# Reshaping a minibinder against an ImmA/IrrE family metallo-endopeptidase

The target, an ImmA/IrrE family metallo-endopeptidase from a Gammaproteobacteria bacterium: MKELCLELLLVAAQYAEYTPPDHCPQISLAPAVEIRRYVCPGRQCPTVGLYIYDRDRLLIQKGRRLSDIRTRSVIVHELVHFLQDVAGESSDRSCDATLLRERVAFWTQEHYLRSNGIDARLEHNMAYYSCGKAAR

The starting binder, 89 residues long: NEWSFKFKIDKDDDINKKLNDFIIGAQNFHYGSQLFEEELDDPIEIDPDKLSGEPQEVTRTYFGLTFKVKVKKDEDGDKREIEIEVEEN

Modelled complex:
């Protein structure tokens, strides 16, 4: 687990242009229901991975194979959030800042997938999305 | 919470692909790392040959996000005007 995390951390840092620390968050396998409690309580969202700020933990859905490139790409995505946290870039909780952080993470994940022969359009699909006008 | 979006696409673009990609992008933003590019249940299927200056309206709900989509031809007929309201339930 530690060797895989450090390998993927270097990949994430290279694409997202961070100086990586010499450590990783704790990676844990969690049931889907536990992940959903953080992300979409009371709903069945499809979230597979989650970096938990303040707790230095990275959750991956239990039952996923860590040898699978698509599962590793989720770890890469969440490690970008870890890098953003370490760099002090996670304190701004505005919609625009959150969207920017997610776009960087999806861009990095997309490039990792392509470097492994999977043509993915993750950040590209966010091209039309913005922090539109709030209803109130 | 609610969000509003308005944009135009060329008449030759695949409107259904663009609308369904928007929904996937919204889910990516709201729910973070998830399964890769997934096929939506009951995706939007608008017949582009039936579009007019009057809006066609379609509503979809995925994982507690409701998308109210309105599509019409623009004034020149060369583009399609798209309005989307996203509501978090």
């Amino acid at each position: 687990m530690k060797e895989l995390c450090l390998e993927l951390l270097l990949v994430a840092a290279q694409y997202a242009e961070y100086t990586p620390p010499d450590h990783c968050p704790q990676i844990s396998l969690a049931p889907a229901v536990e992940i959903r409690r953080y992300v979409c309580p009371g709903r069945q969202c499809p979230t597979v991975g989650l970096y938990i700020y303040d707790r230095d933990r990275l959750l991956i859905q239990k039952g996923r194979r860590l040898s699978d490139i698509r599962t590793r790409s989720v770890i890469v995505h969440e490690l970008v959030h870890f890098l953003q946290d370490v760099a002090g870039e996670s304190s701004d909780r505005s919609c625009d800042a959150t969207l920017l952080r997610e776009r960087v993470a999806f861009w990095t994940q997309e490039h990792y997938l392509r470097s492994n022969g999977i043509d993915a359009r993750l950040e590209h699909n966010m091209a039309y999305y913005s922090c539109g006008k709030a209803a109130r | 919470n609610e969000w509003s979006f308005k944009f135009k696409i060329d008449k030759d673009d695949d409107i259904n692909k663009k609308l369904n990609d928007f929904i996937i992008g919204a889910q990516n933003f709201h729910y973070g790392s998830q399964l890769f590019e997934e096929e939506l249940d009951d995706p939007i299927e608008i017949d582009p040959d039936k579009l007019s200056g009057e809006p066609q309206e379609v509503t979809r709900t995925y994982f507690g996000l409701t998308f109210k989509v309105k599509v019409k031809k623009d004034e020149d007929g060369d583009k399609r005007e798209i309005e989307i309201e996203v509501e978090e339930n």

In the starting model, the binder's first strand lay along the target's C-terminal loop, from Tyr128 to Ala135. Its helix touched target Leu99, Phe106, Met126 and Pro46, and the following loop reached target Val48, Arg64 and Arg70.

All structures here were modeled, so every binding effect is a prediction rather than a measurement. Each step mutated the parent sequence, meaning the best design so far.

## Step 1: W3R and K6E

W3R and K6E left the binder a stronger one in the prediction. In the first strand, Trp3 had only grazed target Gly132 and Lys133. Arg3 lay against Cys95 and Lys133 and hydrogen-bonded to the Cys131 backbone, as a long side chain with a donor tip can. Position 6 had no lasting target contact before or after, making arginine the likelier contributor, though neither mutation was tested alone. Both were carried forward.

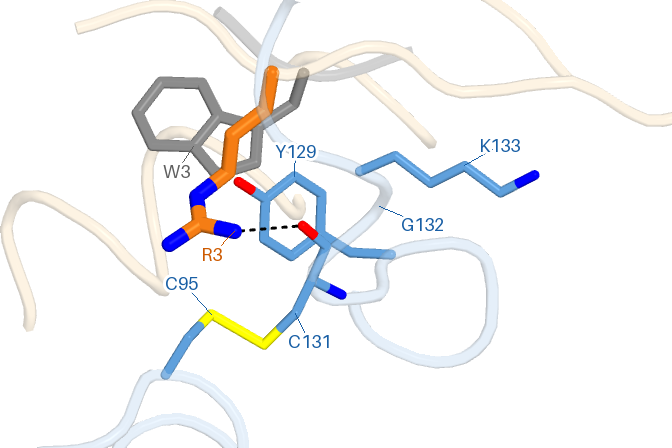
W3R near target Cys95, Cys131 and Lys133, with the old side chain gray, the new one orange and target residues blue. In every panel, a dashed line is a polar contact in that particular model; some don't hold up in repeat predictions, and the text doesn't count them.

## Step 2: F5D and F63P

For F5D with F63P, weaker binding was computed. Phe5, in the first strand, had covered target Tyr129 through Gly132; Asp5 hydrogen-bonded to Ser130 but otherwise met only Gly132. In a binder loop, Pro63 gave up phenylalanine's hold on target Cys45 and Pro46. Losing either aromatic surface could explain the result, and the parent sequence stayed.

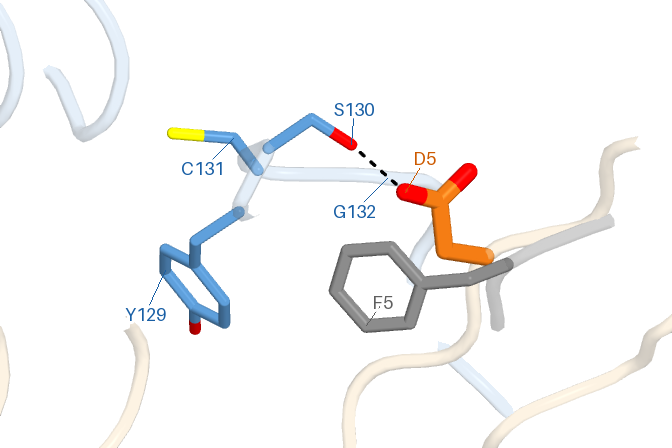
F5D beside target Tyr129 through Gly132.

## Step 3: G25I and E88L

With G25I and E88L in place, binding was expected to decrease. Ile25 pressed against target Asn125 and Met126, which the helix glycine had merely skimmed. In the fourth strand, Leu88 replaced glutamate's salt bridge to target Arg43 with nonpolar contact. Crowding or the lost charge may have been responsible; neither mutation was kept.

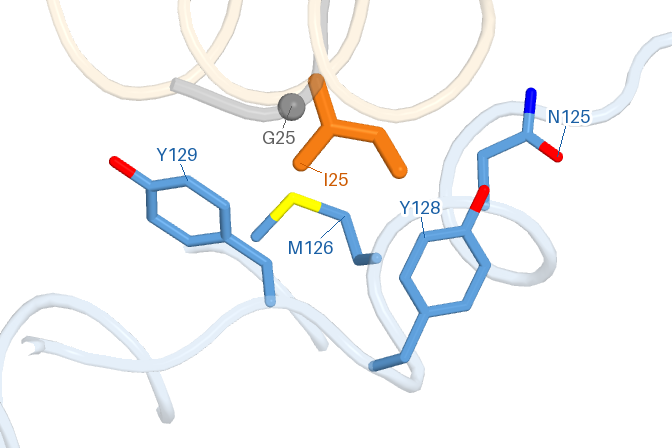
G25I near target Asn125, Met126 and Tyr129.

## Step 4: F29K

F29K left a much weaker predicted binder. Phe29 had projected from the helix into a patch formed by target Cys95, Thr98, Leu99 and Tyr129. The lysine variant could not be placed reliably, so its contacts were unknown. A charge probably suited this largely nonpolar patch poorly, and Phe29 remained.

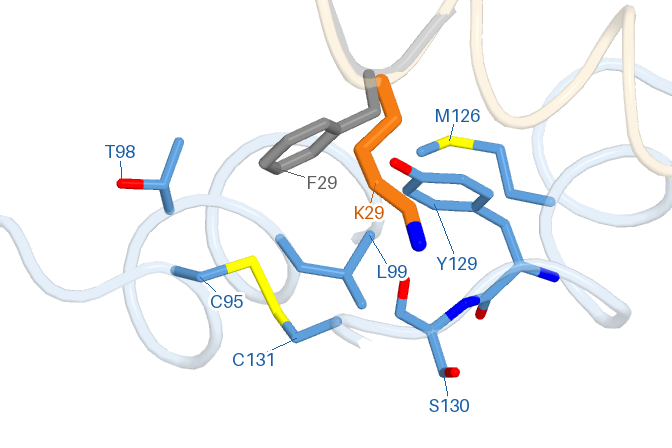
F29K, laid onto the earlier design's pose, near target Cys95, Thr98, Leu99 and Tyr129.

## Step 5: F5W and E88W

Tighter binding was computed for F5W with E88W. Trp5 preserved the coverage of target Tyr129 through Gly132 and added hydrogen bonding to Ser130, including its backbone. Unlike aspartate, tryptophan offers both a broad ring and a donor. Trp88 rested against target Arg43 in place of the salt bridge, suggesting that the bridge was dispensable. The mutations' shares could not be separated, and both entered the parent sequence.

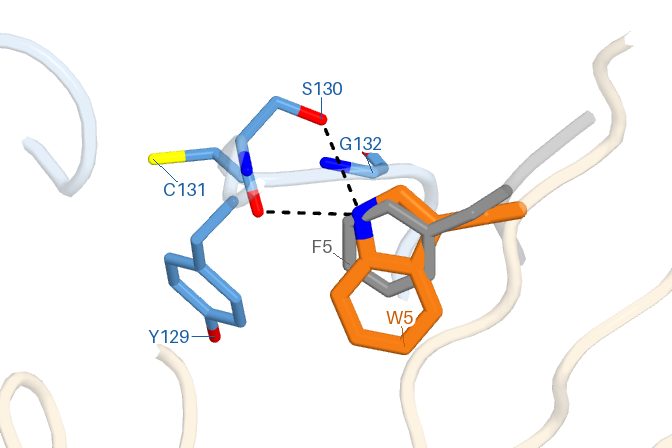
F5W along target Tyr129 through Gly132.

## Step 6: E2D and K17E

Once E2D and K17E were introduced, expected binding fell below that of the parent sequence. Asp2 kept the first strand's backbone hydrogen bond to target Ala135, and helix position 17 made no persistent contact with either side chain. Binder Tyr31 lost its hydrogen bond to target Arg43, but the local contacts offered no explanation. The pair was dropped.

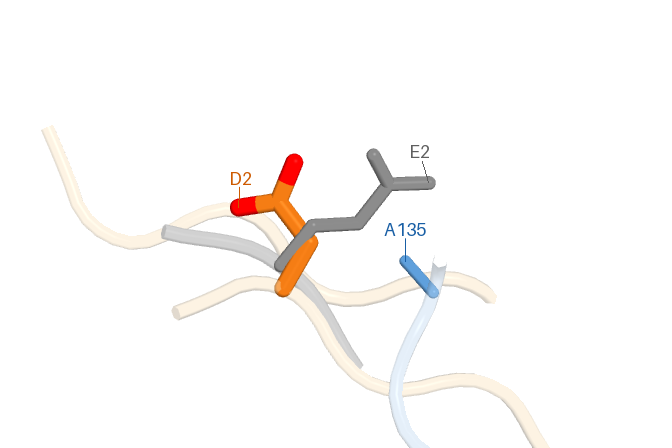
E2D next to target Ala135.

## Step 7: A26F

A26F made the binder far weaker in the prediction and was discarded. Both alanine and phenylalanine touched target Tyr129 from the helix, so the ring found no new partner, while binder Arg3 lost contact with target Lys133. The space beside Tyr129 may have been too tight for a large residue.

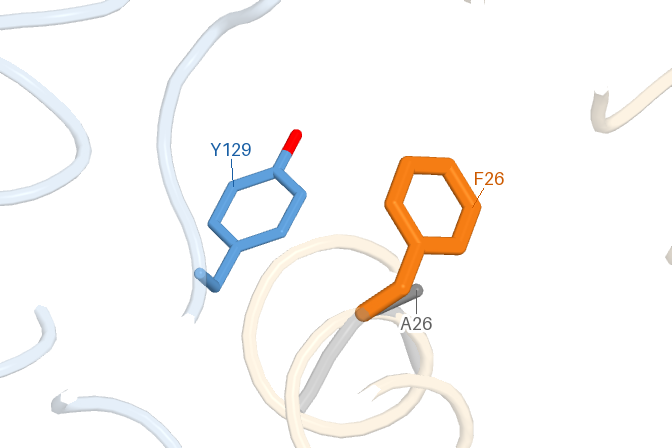
A26F beside target Tyr129.

## Step 8: G64D

The computation for G64D gave weaker binding. This loop glycine had scarcely reached target Arg43, whereas aspartate formed a salt bridge with it. However, binder Tyr31 lost its hydrogen bond to that same arginine and its contact with target Cys40. The new interaction may have displaced better ones, or the loop may have needed glycine's flexibility. Gly64 stayed.

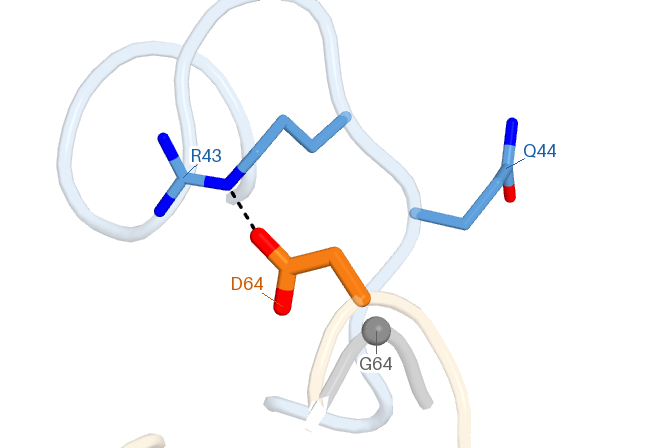
G64D near target Arg43 and Gln44.

## Step 9: F22Y and G32F

With F22Y and G32F, binding was expected to drop sharply. Helix residue 22 switched from target Tyr129 to Tyr128. Just past the helix, Phe32 met target Val39 and Glu102, where glycine had made little contact. Meanwhile, the binder's first strand lost backbone hydrogen bonding to target Ala135 and Ser130. Added bulk may have shifted the binder, and both mutations were set aside.

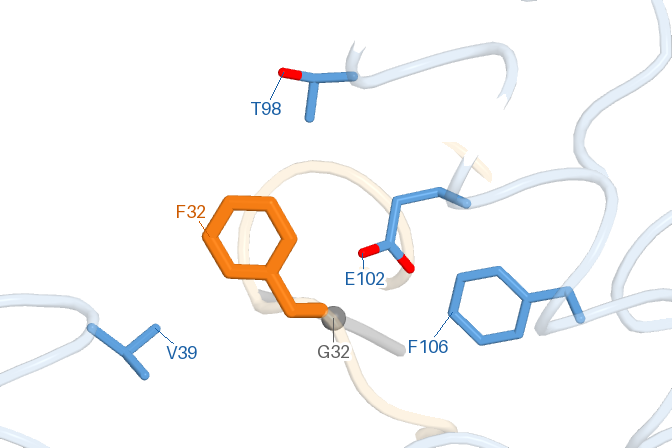
G32F among target Val39, Glu102 and Phe106.

## Step 10: R3A and G25L

R3A and G25L left the binder much weaker by prediction, with no trustworthy model of the complex. Alanine lacked the reach and donor groups that Arg3 had used at target Cys95, Cys131 and Lys133. Leucine, like isoleucine earlier, added bulk where the helix passed target Asn125 and Met126. Either could have been damaging, and the parent sequence stood.

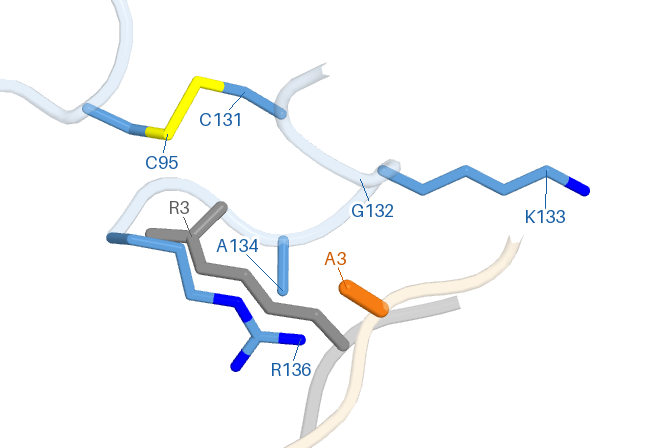
R3A near target Cys95, Cys131 and Lys133.

## Step 11: F22L and Y31Q

Much weaker binding was computed for F22L with Y31Q. Leu22 moved from target Tyr129 to Tyr128. At the helix end, Gln31 retained contact with target Cys45 and the backbone hydrogen bond to Thr47, but lost Cys40, Pro46 and the hydrogen bond to Arg43. Glutamine probably could not replace tyrosine's combination of flat ring and distant hydroxyl, although it was not tested alone. Neither mutation survived.

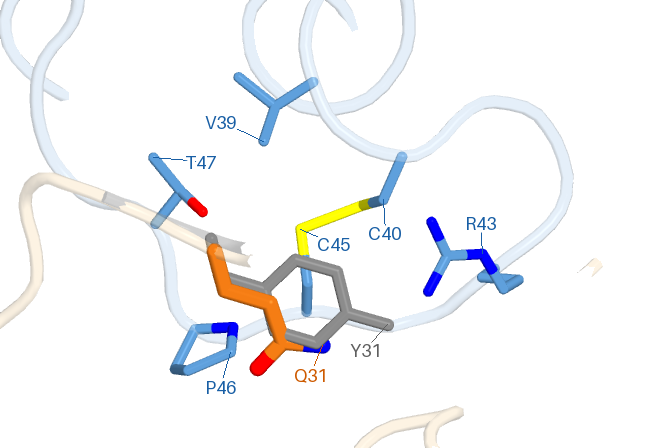
Y31Q near target Cys40, Arg43, Cys45, Pro46 and Thr47.

## Step 12: Q34E and L35K

When Q34E and L35K were combined, expected binding decreased. Both original loop residues had only brushed the target around Pro46. Glu34 gained contact with target Val48 and a salt bridge to Arg64, while Lys35 found no firm partner. A positive charge near Arg64 may have outweighed the new bridge. The parent sequence was unchanged.

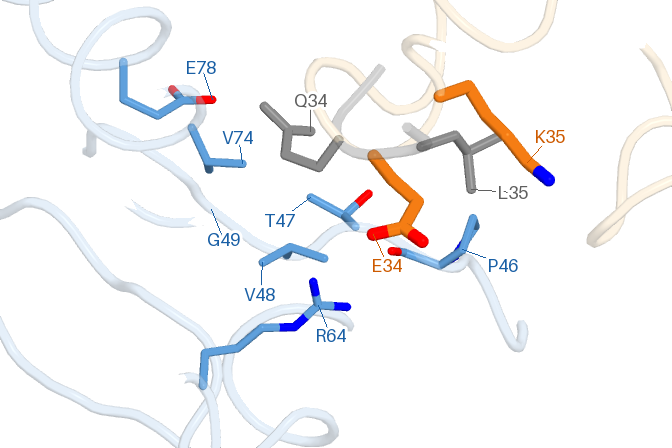
Q34E and L35K near target Pro46, Val48 and Arg64.

## Step 13: N28R and Q34L

N28R and Q34L left the binder about equally good in the prediction. On the helix, Arg28 kept asparagine's contacts with target Phe106 and Met126 and added hydrogen bonds to Asn125 and the Leu122 backbone. Leu34 settled against target Pro46. The cost of immobilizing and desolvating arginine may have offset these additions, and the pair was not adopted.

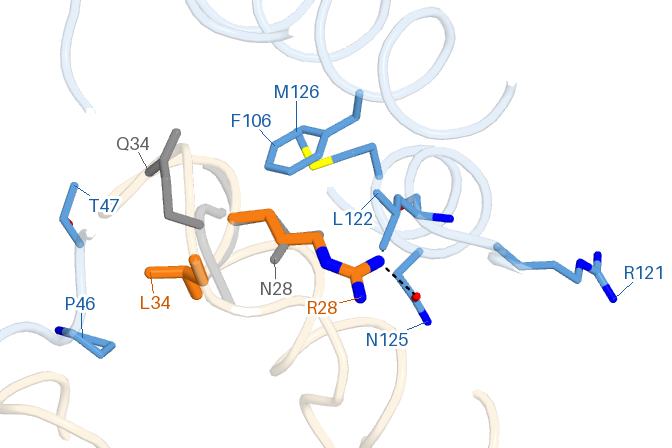
N28R and Q34L with target Pro46, Phe106, Leu122, Asn125 and Met126.

## Step 14: L35D

For L35D, tighter binding was computed. Leu35 had made only glancing contact with target Pro46, whereas Asp35 formed a salt bridge with Arg64. Neighboring binder Phe36 also gained contact with target Ile118. Charge complementarity was a plausible cause, consistent with the setback when lysine occupied this loop position. The mutation joined the parent sequence.

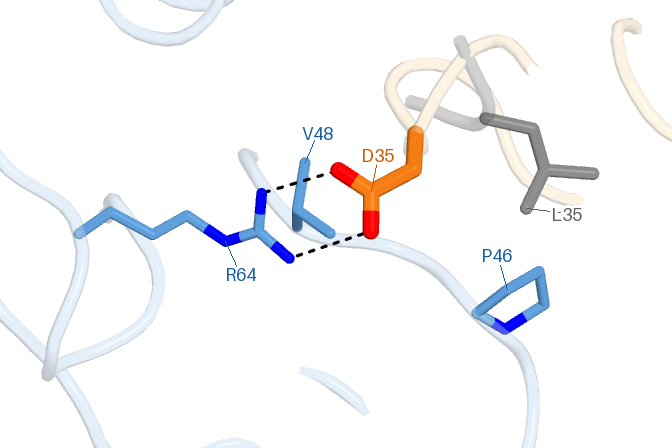
L35D near target Pro46, Val48 and Arg64.

## Step 15: F7L and N28L

With F7L and N28L, binding was expected to stay level. Strand position 7 had no stable target contact either way. Leu28 traded asparagine's hydrogen bond to the target Leu122 backbone for nonpolar contact with that residue, still touching Phe106 and Met126. The exchange appeared roughly even, so the parent sequence was retained.

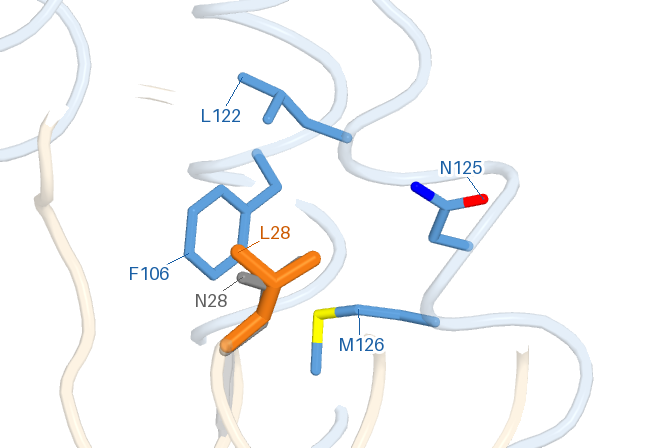
N28L among target Phe106, Leu122 and Met126.

## Step 16: F22I and E75D

F22I and E75D gave a binder predicted to match the parent sequence, and were not kept. Loop position 75 stayed clear of the target. Ile22 shifted from target Tyr129 to Tyr128, as tyrosine and leucine had, and binder Glu2 again lost its backbone bond to target Ala135. Since these changes were tolerated here, G32F and Y31Q became the likelier causes of the large losses in steps 9 and 11.

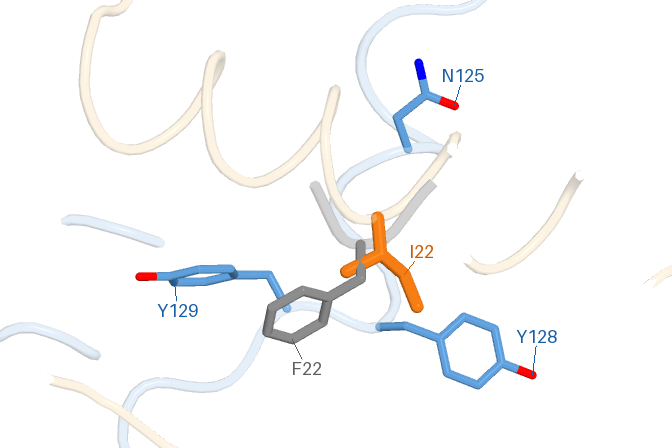
F22I beside target Tyr128 and Tyr129.

## Step 17: A26L and F29Y

Far weaker binding was computed for A26L with F29Y, and both were rejected. Leu26 still touched target Tyr129, and Tyr29 still met Cys95, Thr98, Leu99 and Tyr129, so the contacts did not explain the loss. Crowding at position 26 would agree with A26F, but burying a hydroxyl at position 29 could also have been costly.

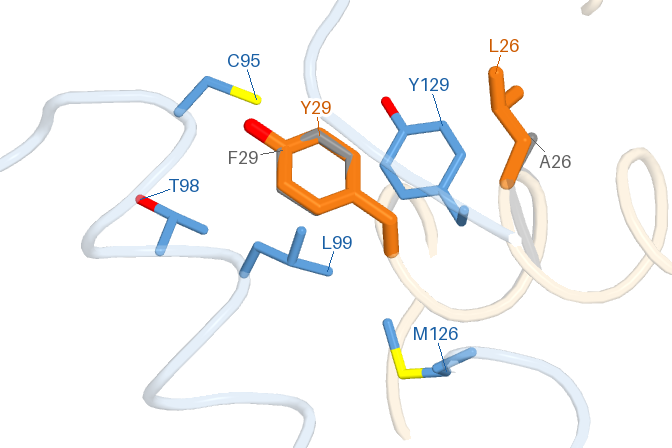
F29Y and A26L near target Cys95, Thr98, Leu99 and Tyr129.

## The resulting design

The best design came from step 14 and carried W3R, F5W, K6E, L35D and E88W. It was predicted to bind far better than the starting binder, with a confidently modeled interface.

Its sequence: NERSWEFKIDKDDDINKKLNDFIIGAQNFHYGSQDFEEELDDPIEIDPDKLSGEPQEVTRTYFGLTFKVKVKKDEDGDKREIEIEVEWN

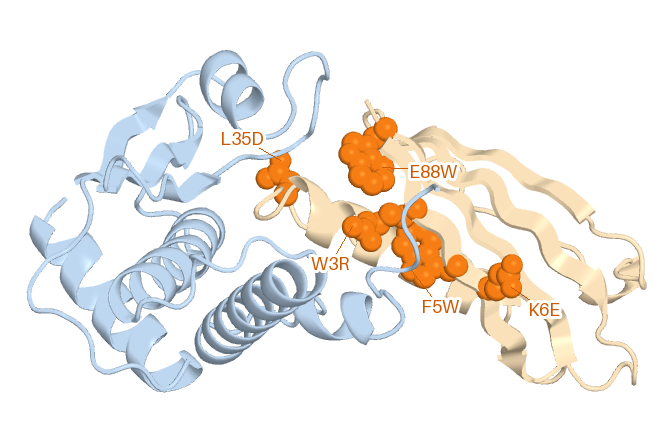
The final complex, with the target pale blue, the binder pale orange and side chains that differ from the start shown as orange spheres.

## What the target wants from a binder

Along the target's C-terminal loop, the predictions favored a backbone-paired strand with a long hydrogen-bond donor at binder position 3 and a broad aromatic at position 5, here arginine and tryptophan. Both arrived with partner mutations, although neither Glu6 nor Trp88 held a steady contact in the final model.

On the binder's helix, they favored Phe29 in the patch around target Leu99, and probably Tyr31 against target Cys45, Pro46 and Arg43. In the following loop, they favored an acidic residue at position 35 facing target Arg64, flanked by Ser33 hydrogen-bonding to target Val48 and Glu78, and Phe36 against target Leu113, Ile118 and Leu122. Binder positions 22 and 28 appeared more tolerant.

The predictions argued against lysine at binder position 29, bulk at 26 and aspartate at 64. Less certainly, they also disfavored bulk at 25 and 32 and a positive charge at 35. New contacts alone were a poor guide: several variants gained them without any improvement in predicted binding.